# Mutating a minibinder against a bacterial amino acid racemase

The target is a bacterial amino acid racemase.

Target sequence: MAEAKHIGILMHSAEGALLCHRTAVHEGIRRMGPHNHPKITMSGRAMRHALAAWEAGDHASIRALFAEDAEALAAAGCDFFVLPDNSAHIALEAAGDPLPLPCLHIGEVVGDIAAERGFAKVGVLGTRWTMMGPVYAGAFERRGIGWTTPEAATQDRLHDIIMDELCLGRFERESIAFYERAIEGLAEAGCDAVALVCTEIPLIISEENSALPVLDSTRLLAVAAVDVALGERPMPSWRGGPVGG

Starting binder sequence: MSEFFRRDARELLRRVDLRDPEAIFELFRRKFGRDDEERLRELSERVLRAFFMNFMRILRRYFPAFRDIPDFDRFAEERWRDFLRLFRERFGN

In silico complex, binder last:
Amino acid sequence: MAEAKHIGILMHSAEGALLCHRTAVHEGIRRMGPHNHPKITMSGRAMRHALAAWEAGDHASIRALFAEDAEALAAAGCDFFVLPDNSAHIALEAAGDPLPLPCLHIGEVVGDIAAERGFAKVGVLGTRWTMMGPVYAGAFERRGIGWTTPEAATQDRLHDIIMDELCLGRFERESIAFYERAIEGLAEAGCDAVALVCTEIPLIISEENSALPVLDSTRLLAVAAVDVALGERPMPSWRGGPVGG
Amino acid sequence: MSEFFRRDARELLRRVDLRDPEAIFELFRRKFGRDDEERLRELSERVLRAFFMNFMRILRRYFPAFRDIPDFDRFAEERWRDFLRLFRERFGN
């Protein structure tokens, strides 16, 4: 009987890491029984230490910080790690030396699940940085899956709701309705699923108030990590750098 | 699971035939038309179908009576046809 692999969680978004950890524990309990789950180590520094590099677009410096954090996870005995922060994957994808542990890429997980479920076109909702960034575009395109985001003005409003309301624990009906309308627009544009690529959006959007099936990126990553730990998903081989090449 | 599914849907579904198009229509209307039925009237058929199919998937997930239906996709398609007829009667011309 093989022992479950040791999951590392690299904390960059504190809220994303906490959600990922809780989801992995719950999934472990569901699969392994009461009080049981894979061993999990969470490590990372406060976002403050990366803010200047993010503002400068210095992804190499951010990747170096992640490599240091991954060393700590390796020293703790982790077999692989996840980074539950969608936009931070642009830094993980930067060229450089192999990371000290294999990493399960959040966009690749969402892309795999979208393909497995037969989705042909996925709408992407998140912060402006994630909706306009390359991570999900790359993941879907590598799998032949169409993707789109709302128009620029809608993106701006969605972004502001995350930053000015959801991150502060405010859930205004008008803002929830705006997200619901944005998903309807994605359905009208031909999407057959919506990917929620920001931790806070699932606080107000679930399949119960969405016109489309929901791909909750952080929760899917956590479940995929448990799948790897239990031998039901292959161990990742990716150690940072460009995906697919 | 929201309060709607925990209480409103559960109560209604205890009392009706799952194949009754009026029951599914009323559940959908209560869930999505609660604050603005005029908005529902403005949805394209494509968006309305997306909502309906996702709603049926949720019912399947939450309620054994739906979970146990053989060939759920065909069941959902038949219910969509009934739903669209009722929707046009109640919200259309």
């Amino acid at each position: 009987m093989a022992e479950a692999k040791h999951i590392g969680i690299l904390m960059h978004s504190a809220e994303g890491a906490l959600l990922c950890h809780r989801t992995a524990v719950h999934e472990g309990i569901r699969r392994m029984g009461p009080h049981n789950h894979p061993k999990i180590t969470m490590s990372g520094r406060a976002m403050r230490h990366a803010l200047a590099a993010w503002e400068a677009g210095d992804h190499a410096s951010i990747r170096a910080l992640f490599a240091e954090d991954a060393e700590a996870l390796a020293a703790a005995g982790c077999d692989f790690f996840v980074l539950p922060d969608n936009s931070a994957h642009i830094a993980l994808e930067a060229a450089g030396d192999p990371l000290p542990l294999p990493c399960l890429h959040i966009g690749e997980v969402v892309g795999d699940i979208a393909a497995e479920r037969g989705f042909a076109k996925v709408g992407v909702l998140g912060t402006r940085w994630t909706m306009m960034g390359p991570v999900y575009a790359g993941a879907f395109e590598r799998r032949g899956i169409g993707w789109t985001t709302p128009e620029a003005a809608t993106q701006d409003r969605l972004h502001d709701i995350i930053m000015d309301e959801l991150c502060l624990g405010r859930f205004e009906r008008e803002s929830i309705a705006f997200y619901e309308r944005a998903i309807e627009g994605l359905a009208e544009a031909g999407c057959d699923a919506v990917a929620l690529v920001c931790t806070e959006i699932p606080l107000i959007i679930s399949e119960e108030n969405s016109a489309l099936p929901v791909l909750d990126s952080t929760r899917l990553l956590a479940v995929a990590a448990v799948d790897v730990a239990l031998g039901e998903r292959p161990m990742p081989s990716w150690r940072g750098g460009p995906v697919g090449g | 699971m929201s309060e709607f599914f925990r209480r409103d849907a559960r109560e209604l579904l205890r009392r009706v035939d799952l194949r009754d198009p009026e029951a599914i229509f009323e559940l959908f209307r209560r869930k999505f038309g609660r604050d603005d039925e005029e908005r529902l009237r403005e949805l394209s058929e494509r968006v309305l179908r997306a909502f309906f199919m996702n709603f049926m998937r949720i019912l399947r997930r939450y309620f054994p009576a739906f979970r146990d239906i053989p060939d759920f996709d065909r069941f959902a398609e038949e219910r969509w046809r009934d739903f669209l007829r009722l929707f046009r009667e109640r919200f259309g011309n």

All structures and binding changes described here came from computer predictions, not from experiments.

Step 1. A50I enlarged a residue in the binder's fourth helix that only grazed the target's Ala187, Ala211 and Leu212. The modelled interface deteriorated sharply, leaving no reliable binding pose, and the starting design remained the current lead. There was probably too little room for a branched side chain.

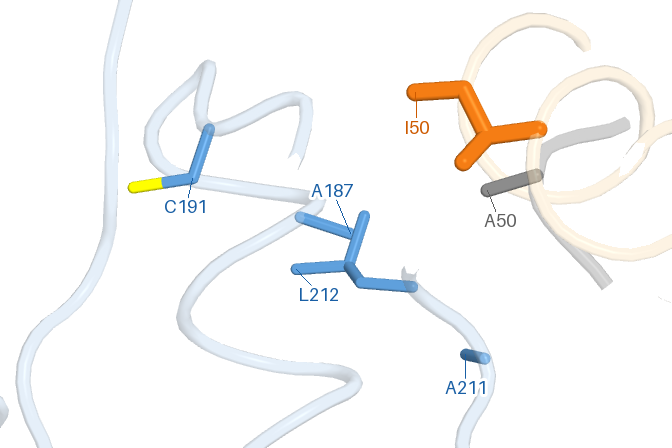
A50I near target residues Ala187, Ala211 and Leu212, with the old side chain in gray, the new one in orange and the target's residues in blue. Each close-up shows one of several predicted models, with close polar atoms joined by dashes; only those that persist from model to model count as bonds in the text.

Step 2. I58L changed a fourth-helix residue that rested against the target's Glu207. It came out ahead in the prediction and became the current lead. Leu58 reached both Glu207 and Glu208, perhaps because leucine branches farther from the backbone and could lie across both glutamates.

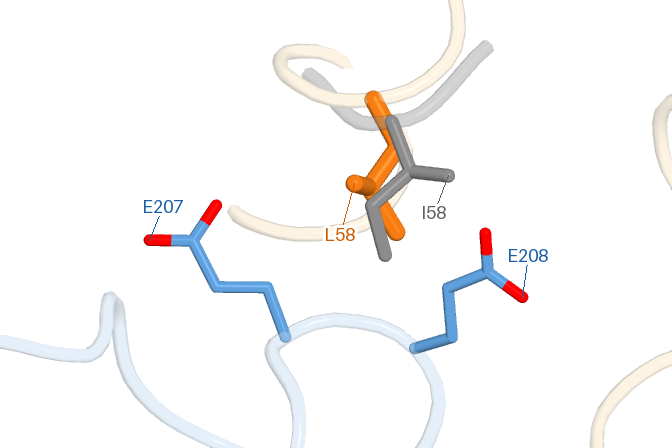
I58L beside the target's Glu207 and Glu208.

Step 3. S44D replaced a loop serine that hydrogen-bonded to the target's Glu188. The mutation was expected to reduce affinity and was dropped. Asp44 still touched Glu188, but had traded a hydrogen bond for likely repulsion between negative charges. Elsewhere, binder Val47 gained contact with target Ala187, while binder Asn54 stopped packing against target Leu212.

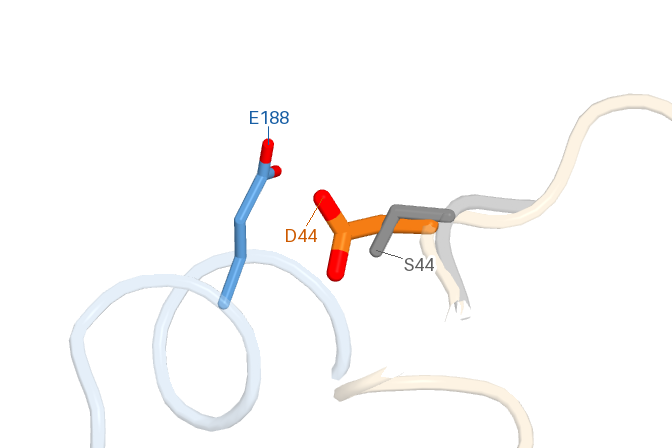
S44D beside the target's Glu188.

Step 4. S44V, V47E and R57T were tried together. Ser44 had bonded to the target's Glu188, while in the fourth helix Val47 leaned on target Glu184 and Glu188, and Arg57 on target Pro213. The variant fell far behind in the prediction, could not be placed with confidence and was discarded. Putting a glutamate between two others was a plausible cause, though any of the three mutations could have contributed.

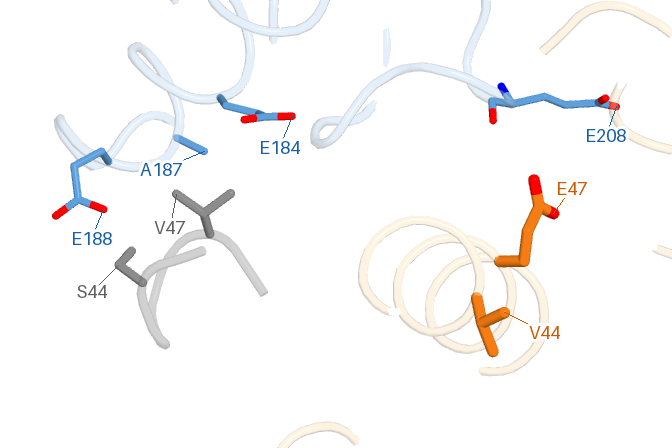
V47E and S44V overlaid on the earlier design's pose, near target Glu184, Ala187 and Glu188.

Step 5. R61Y swapped out a fourth-helix arginine that formed a salt bridge with the target's Glu207. The modelled interface deteriorated, so arginine stayed. Tyr61 found no lasting contact, and a new hydrogen bond from binder Asn54 to Glu207 apparently did not make up for the missing charge pair.

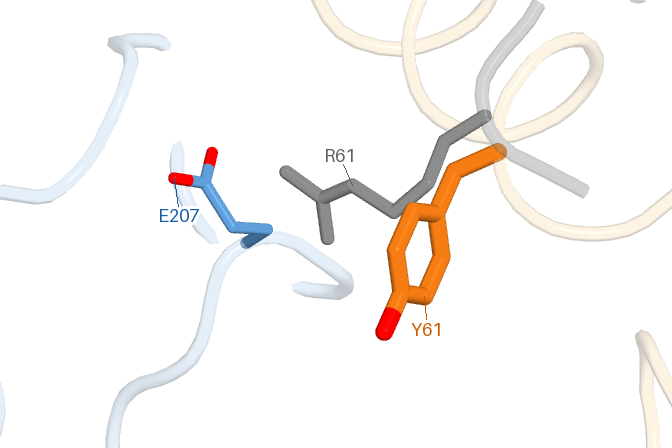
R61Y near the target's Glu207.

Step 6. N54Q lengthened a fourth-helix side chain that hydrogen-bonded to the target backbone at Glu207, Ser210 and Leu212 and lay against Leu212 and Pro213. This was expected to enhance affinity, and the variant became the current lead. Gln54 kept those contacts, added a bond to the Glu207 side chain and touched Ala211, although binder Phe51 lost contact with target Ser210. The extra methylene probably let the same amide group engage more of this target loop.

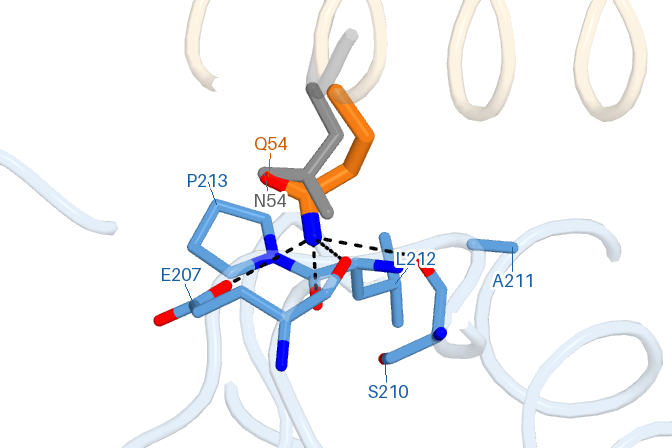
N54Q among target residues Glu207, Ser210, Ala211, Leu212 and Pro213.

Step 7. K31E, R39D and L43K rearranged the binder's charges. Lys31, in the second helix, had bonded to the backbone of target Glu208. Arg39, in the third, had formed a salt bridge with target Glu184 while lying against the like-charged Arg181, and loop residue Leu43 had just brushed Glu184. The combination came out behind in the prediction and was set aside. Asp39 paired with Arg181, and Lys43 took over the Glu184 bridge, though it too sat near Arg181. Glu31 made no stable contact, and binder Ser2 lost its bonds to Glu208 as Met1 settled against it. Those losses may have outweighed the new pairings.

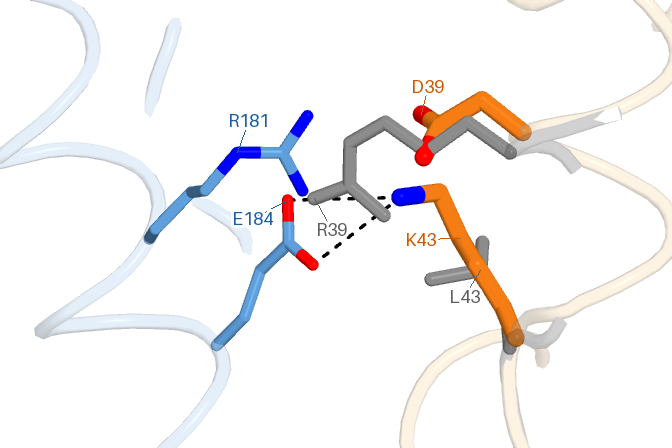
R39D and L43K beside the target's Arg181 and Glu184.

Step 8. F5Y, K31N and R39Y altered two patches at once. Phe5, in the first helix, and Lys31 had contacted the target's Glu208, while Arg39 had met its Arg181 and Glu184. Predicted affinity fell steeply, no dependable pose emerged, and the lead was unchanged. Removing the Glu184 salt bridge without a substitute may have mattered, but the three effects could not be separated.

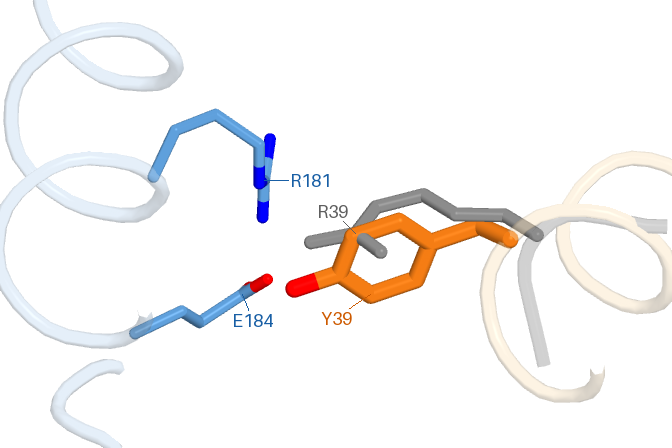
R39Y superimposed on the earlier design's pose, near target Arg181 and Glu184.

Step 9. K31F, F51L and Q54R came next. Lys31 had bonded to the target's Glu208 backbone, fourth-helix Phe51 had covered target Glu184 and Ala211, and Gln54 had gripped the target loop from Glu207 to Pro213. The variant came out far behind in the prediction and was not kept. Phe31 scarcely reached Glu208, and Leu51 retained only Ala211. Arg54 formed a salt bridge with Glu207 but let go of Ala211, Leu212 and Pro213. Binder Arg61 gained a bridge to Glu208, while binder Ser2, Phe5 and Leu58 all lost contacts. New charge pairs seemed a poor exchange for close fit.

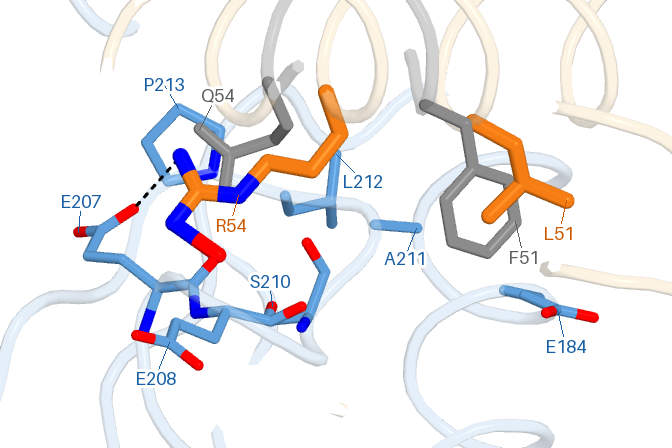
Q54R and F51L near the target's Glu184 and its loop from Glu207 to Pro213.

Step 10. E78D shortened a sixth-helix residue with no persistent target contact. Predicted affinity was essentially unchanged, and the mutation was not adopted. Asp78 also stayed clear of the target and kept the same charge, which likely explained the indifference.

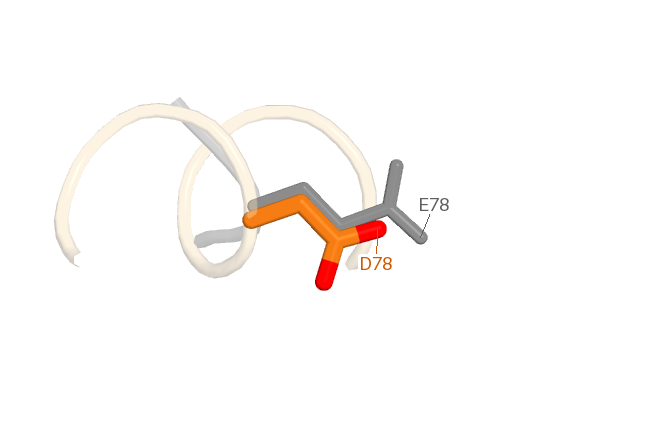
E78D, with no target residue close enough to be drawn.

Step 11. R39N changed only the arginine that lay against the target's Arg181 and paired with its Glu184. The modelled interface deteriorated severely, with no trustworthy pose, so Arg39 stayed. Its salt bridge appeared to be worth the nearby like charge. This suggested that Lys43 had partly stood in for it in step 7.

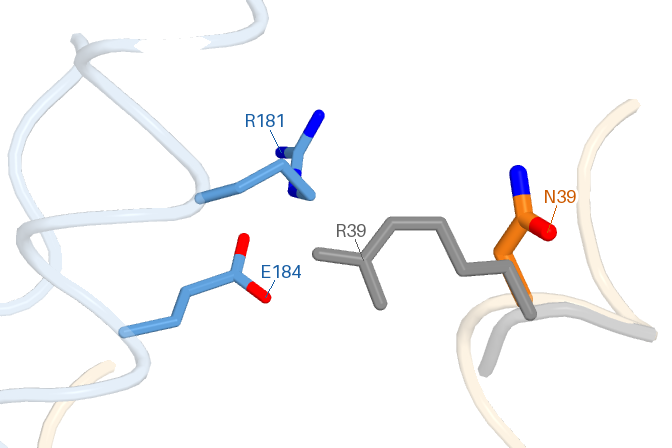
R39N laid onto the earlier design's pose, near target Arg181 and Glu184.

Step 12. D35F put an aromatic ring in place of a loop aspartate that had no regular contact with the target. It was expected to reduce affinity greatly and was dropped. Phe35 touched target Glu184, and binder Ser2 lost its backbone hydrogen bond to target Glu208. These contacts did little to explain so large an effect, though Asp35 might have supported the binder's own loop.

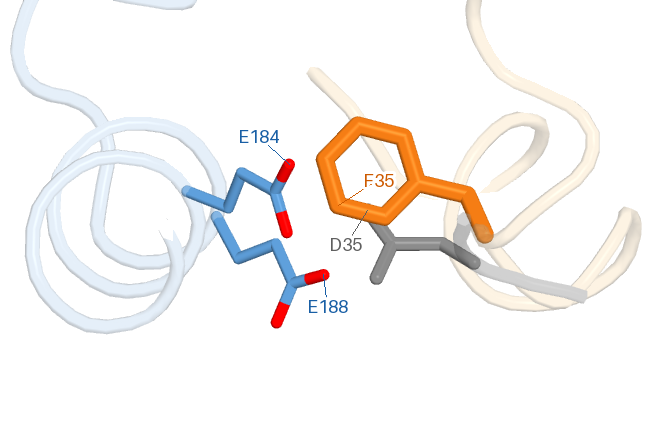
D35F near target Glu184 and Glu188, with the old binder laid onto the new pose.

Step 13. K31F, F32Y and F51Y were combined. Lys31 had bonded to the backbone of target Glu208, its neighbor Phe32 had no steady contact, and Phe51 had rested on target Glu184 and Ala211. The trio came out ahead in the prediction and became the current lead. Phe31 lay against Glu208, which Tyr32 just grazed. Tyr51 kept the ring's packing, extended it to target Ser210 and hydrogen-bonded to Glu184. Binder Arg46 lost its bond to the target's Glu188 backbone and its contact with Gly190. The hydroxyl on Tyr51 offered an attractive explanation, but no mutation was tested alone.

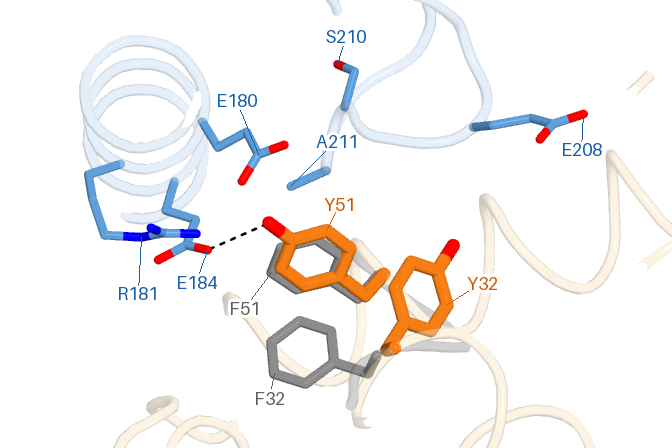
F51Y and F32Y with target residues Glu184, Glu208, Ser210 and Ala211.

Step 14. F31H, A50D and Y62M changed residues that had, respectively, packed against target Glu208, touched target Ala211 and hydrogen-bonded to Glu208 from the fourth helix. The variant landed far behind in the prediction, without a credible pose, and was discarded. Asp50 may have been too large and polar for its spot, echoing step 1, but losing the Tyr62 hydroxyl or the Phe31 ring could also have hurt.

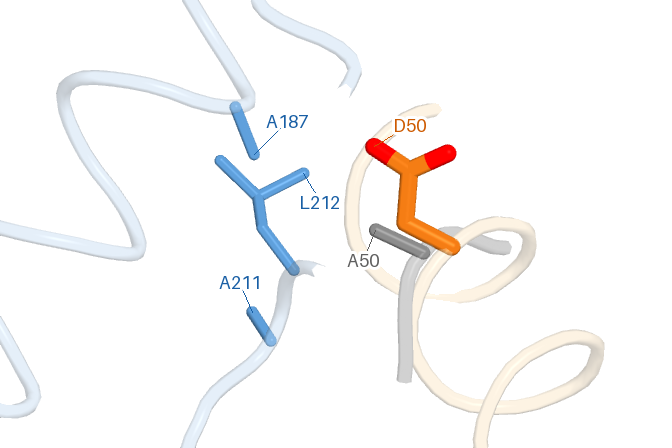
A50D overlaid on the earlier design's pose, near target Ala187, Ala211 and Leu212.

Step 15. Y51D replaced the tyrosine that bonded to the target's Glu184 and covered its Ser210 and Ala211. Affinity was expected to drop sharply, no convincing pose was found, and tyrosine stayed. Aspartate probably both left a gap and repelled Glu184.

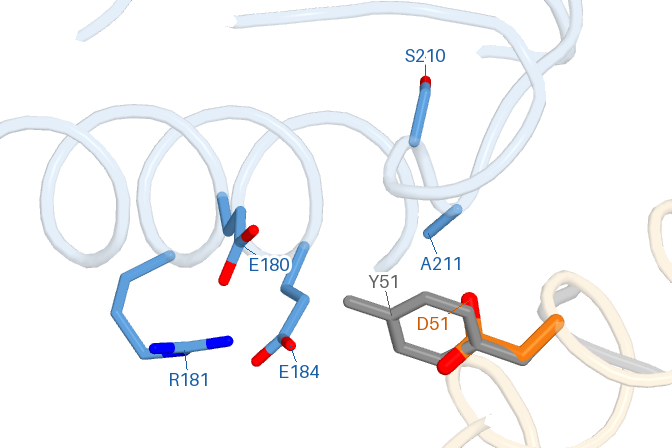
Y51D superimposed on the earlier design's pose, near target Glu184, Ser210 and Ala211.

Step 16. R46N shortened a fourth-helix residue that leaned on the target's Glu188. The prediction came out about level, and the current lead was retained. Asn46 hydrogen-bonded to Glu188, while binder Val47 lost contact with that glutamate. The two changes may have offset each other.

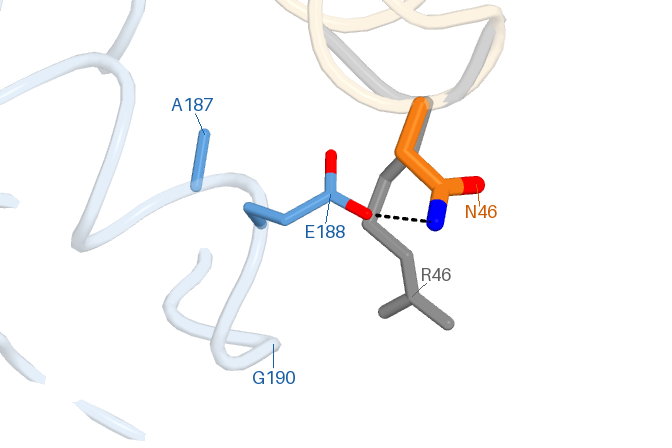
R46N beside the target's Ala187, Glu188 and Gly190.

Step 17. F31V shrank the side chain lying against the target's Glu208. The modelled interface deteriorated, so phenylalanine was kept. Val31 made no lasting contact, presumably being too short, and binder Met1 touching Glu208 did not appear to compensate.

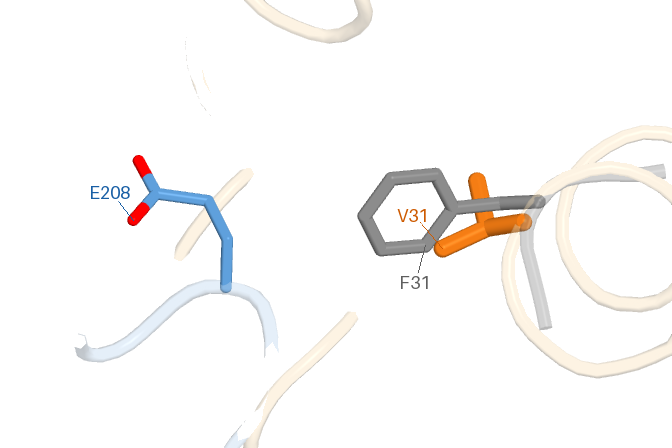
F31V near the target's Glu208.

Step 18. R61E reversed the charge of an arginine that by now only skimmed the target's Glu207. It came out far behind in the prediction, with no reliable pose, and was not adopted. Even with little direct contact, a negative charge so near Glu207 was probably repelled.

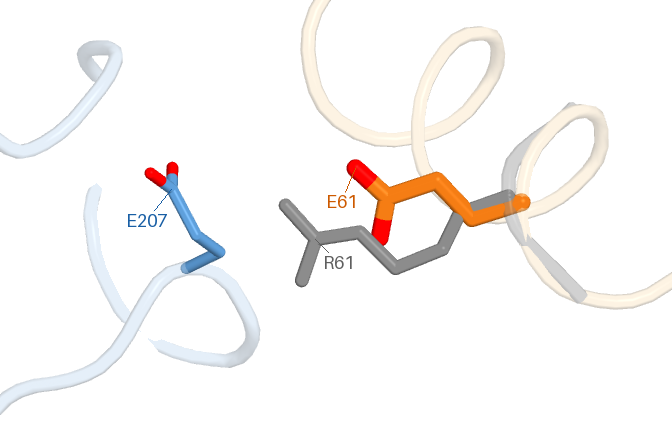
R61E laid onto the earlier design's pose, near the target's Glu207.

The best design overall was the one from step 13, carrying K31F, F32Y, F51Y, N54Q and I58L. It came out far ahead of the start in the prediction, with a confidently modelled interface.

Final binder sequence: MSEFFRRDARELLRRVDLRDPEAIFELFRRFYGRDDEERLRELSERVLRAYFMQFMRLLRRYFPAFRDIPDFDRFAEERWRDFLRLFRERFGN

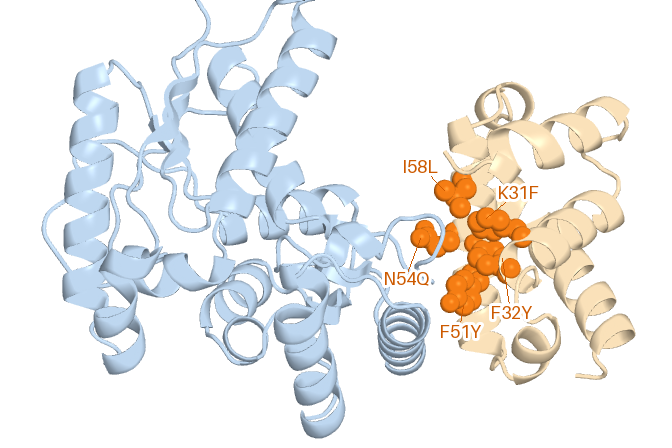
The whole final complex, with the target in pale blue, the binder in pale orange and side chains that differ from the start as orange spheres.

The predictions favored a binder that met this acidic site with hydrogen-bond donors and close packing, mostly from its fourth helix. Glutamine at binder position 54 suited the backbone of the target's Glu207 to Pro213 loop, and leucine at 58 spanned Glu207 and Glu208. Position 51 did best with an aromatic ring over the target's Glu184, Ser210 and Ala211, while position 50 favored a small alanine.

Around the target's Glu184 and Glu188, the preferred design used Arg39 for a salt bridge, Ser44 for a hydrogen bond and Val47 for packing, while position 46 accepted arginine or asparagine. Around the target's Glu208, it used hydrogen bonds from Ser2 and Tyr62 and packing from Phe5 and Phe31. Near Glu207, arginine was the best residue tried at binder position 61.

The predictions argued against acidic side chains facing the target's glutamates, notably at binder positions 44, 51 and 61. They also disfavored extra bulk at 50, a short side chain at 31, and giving up the salt bridge to Glu184. Asp35 was best left in place, even though it made no steady contact with the target.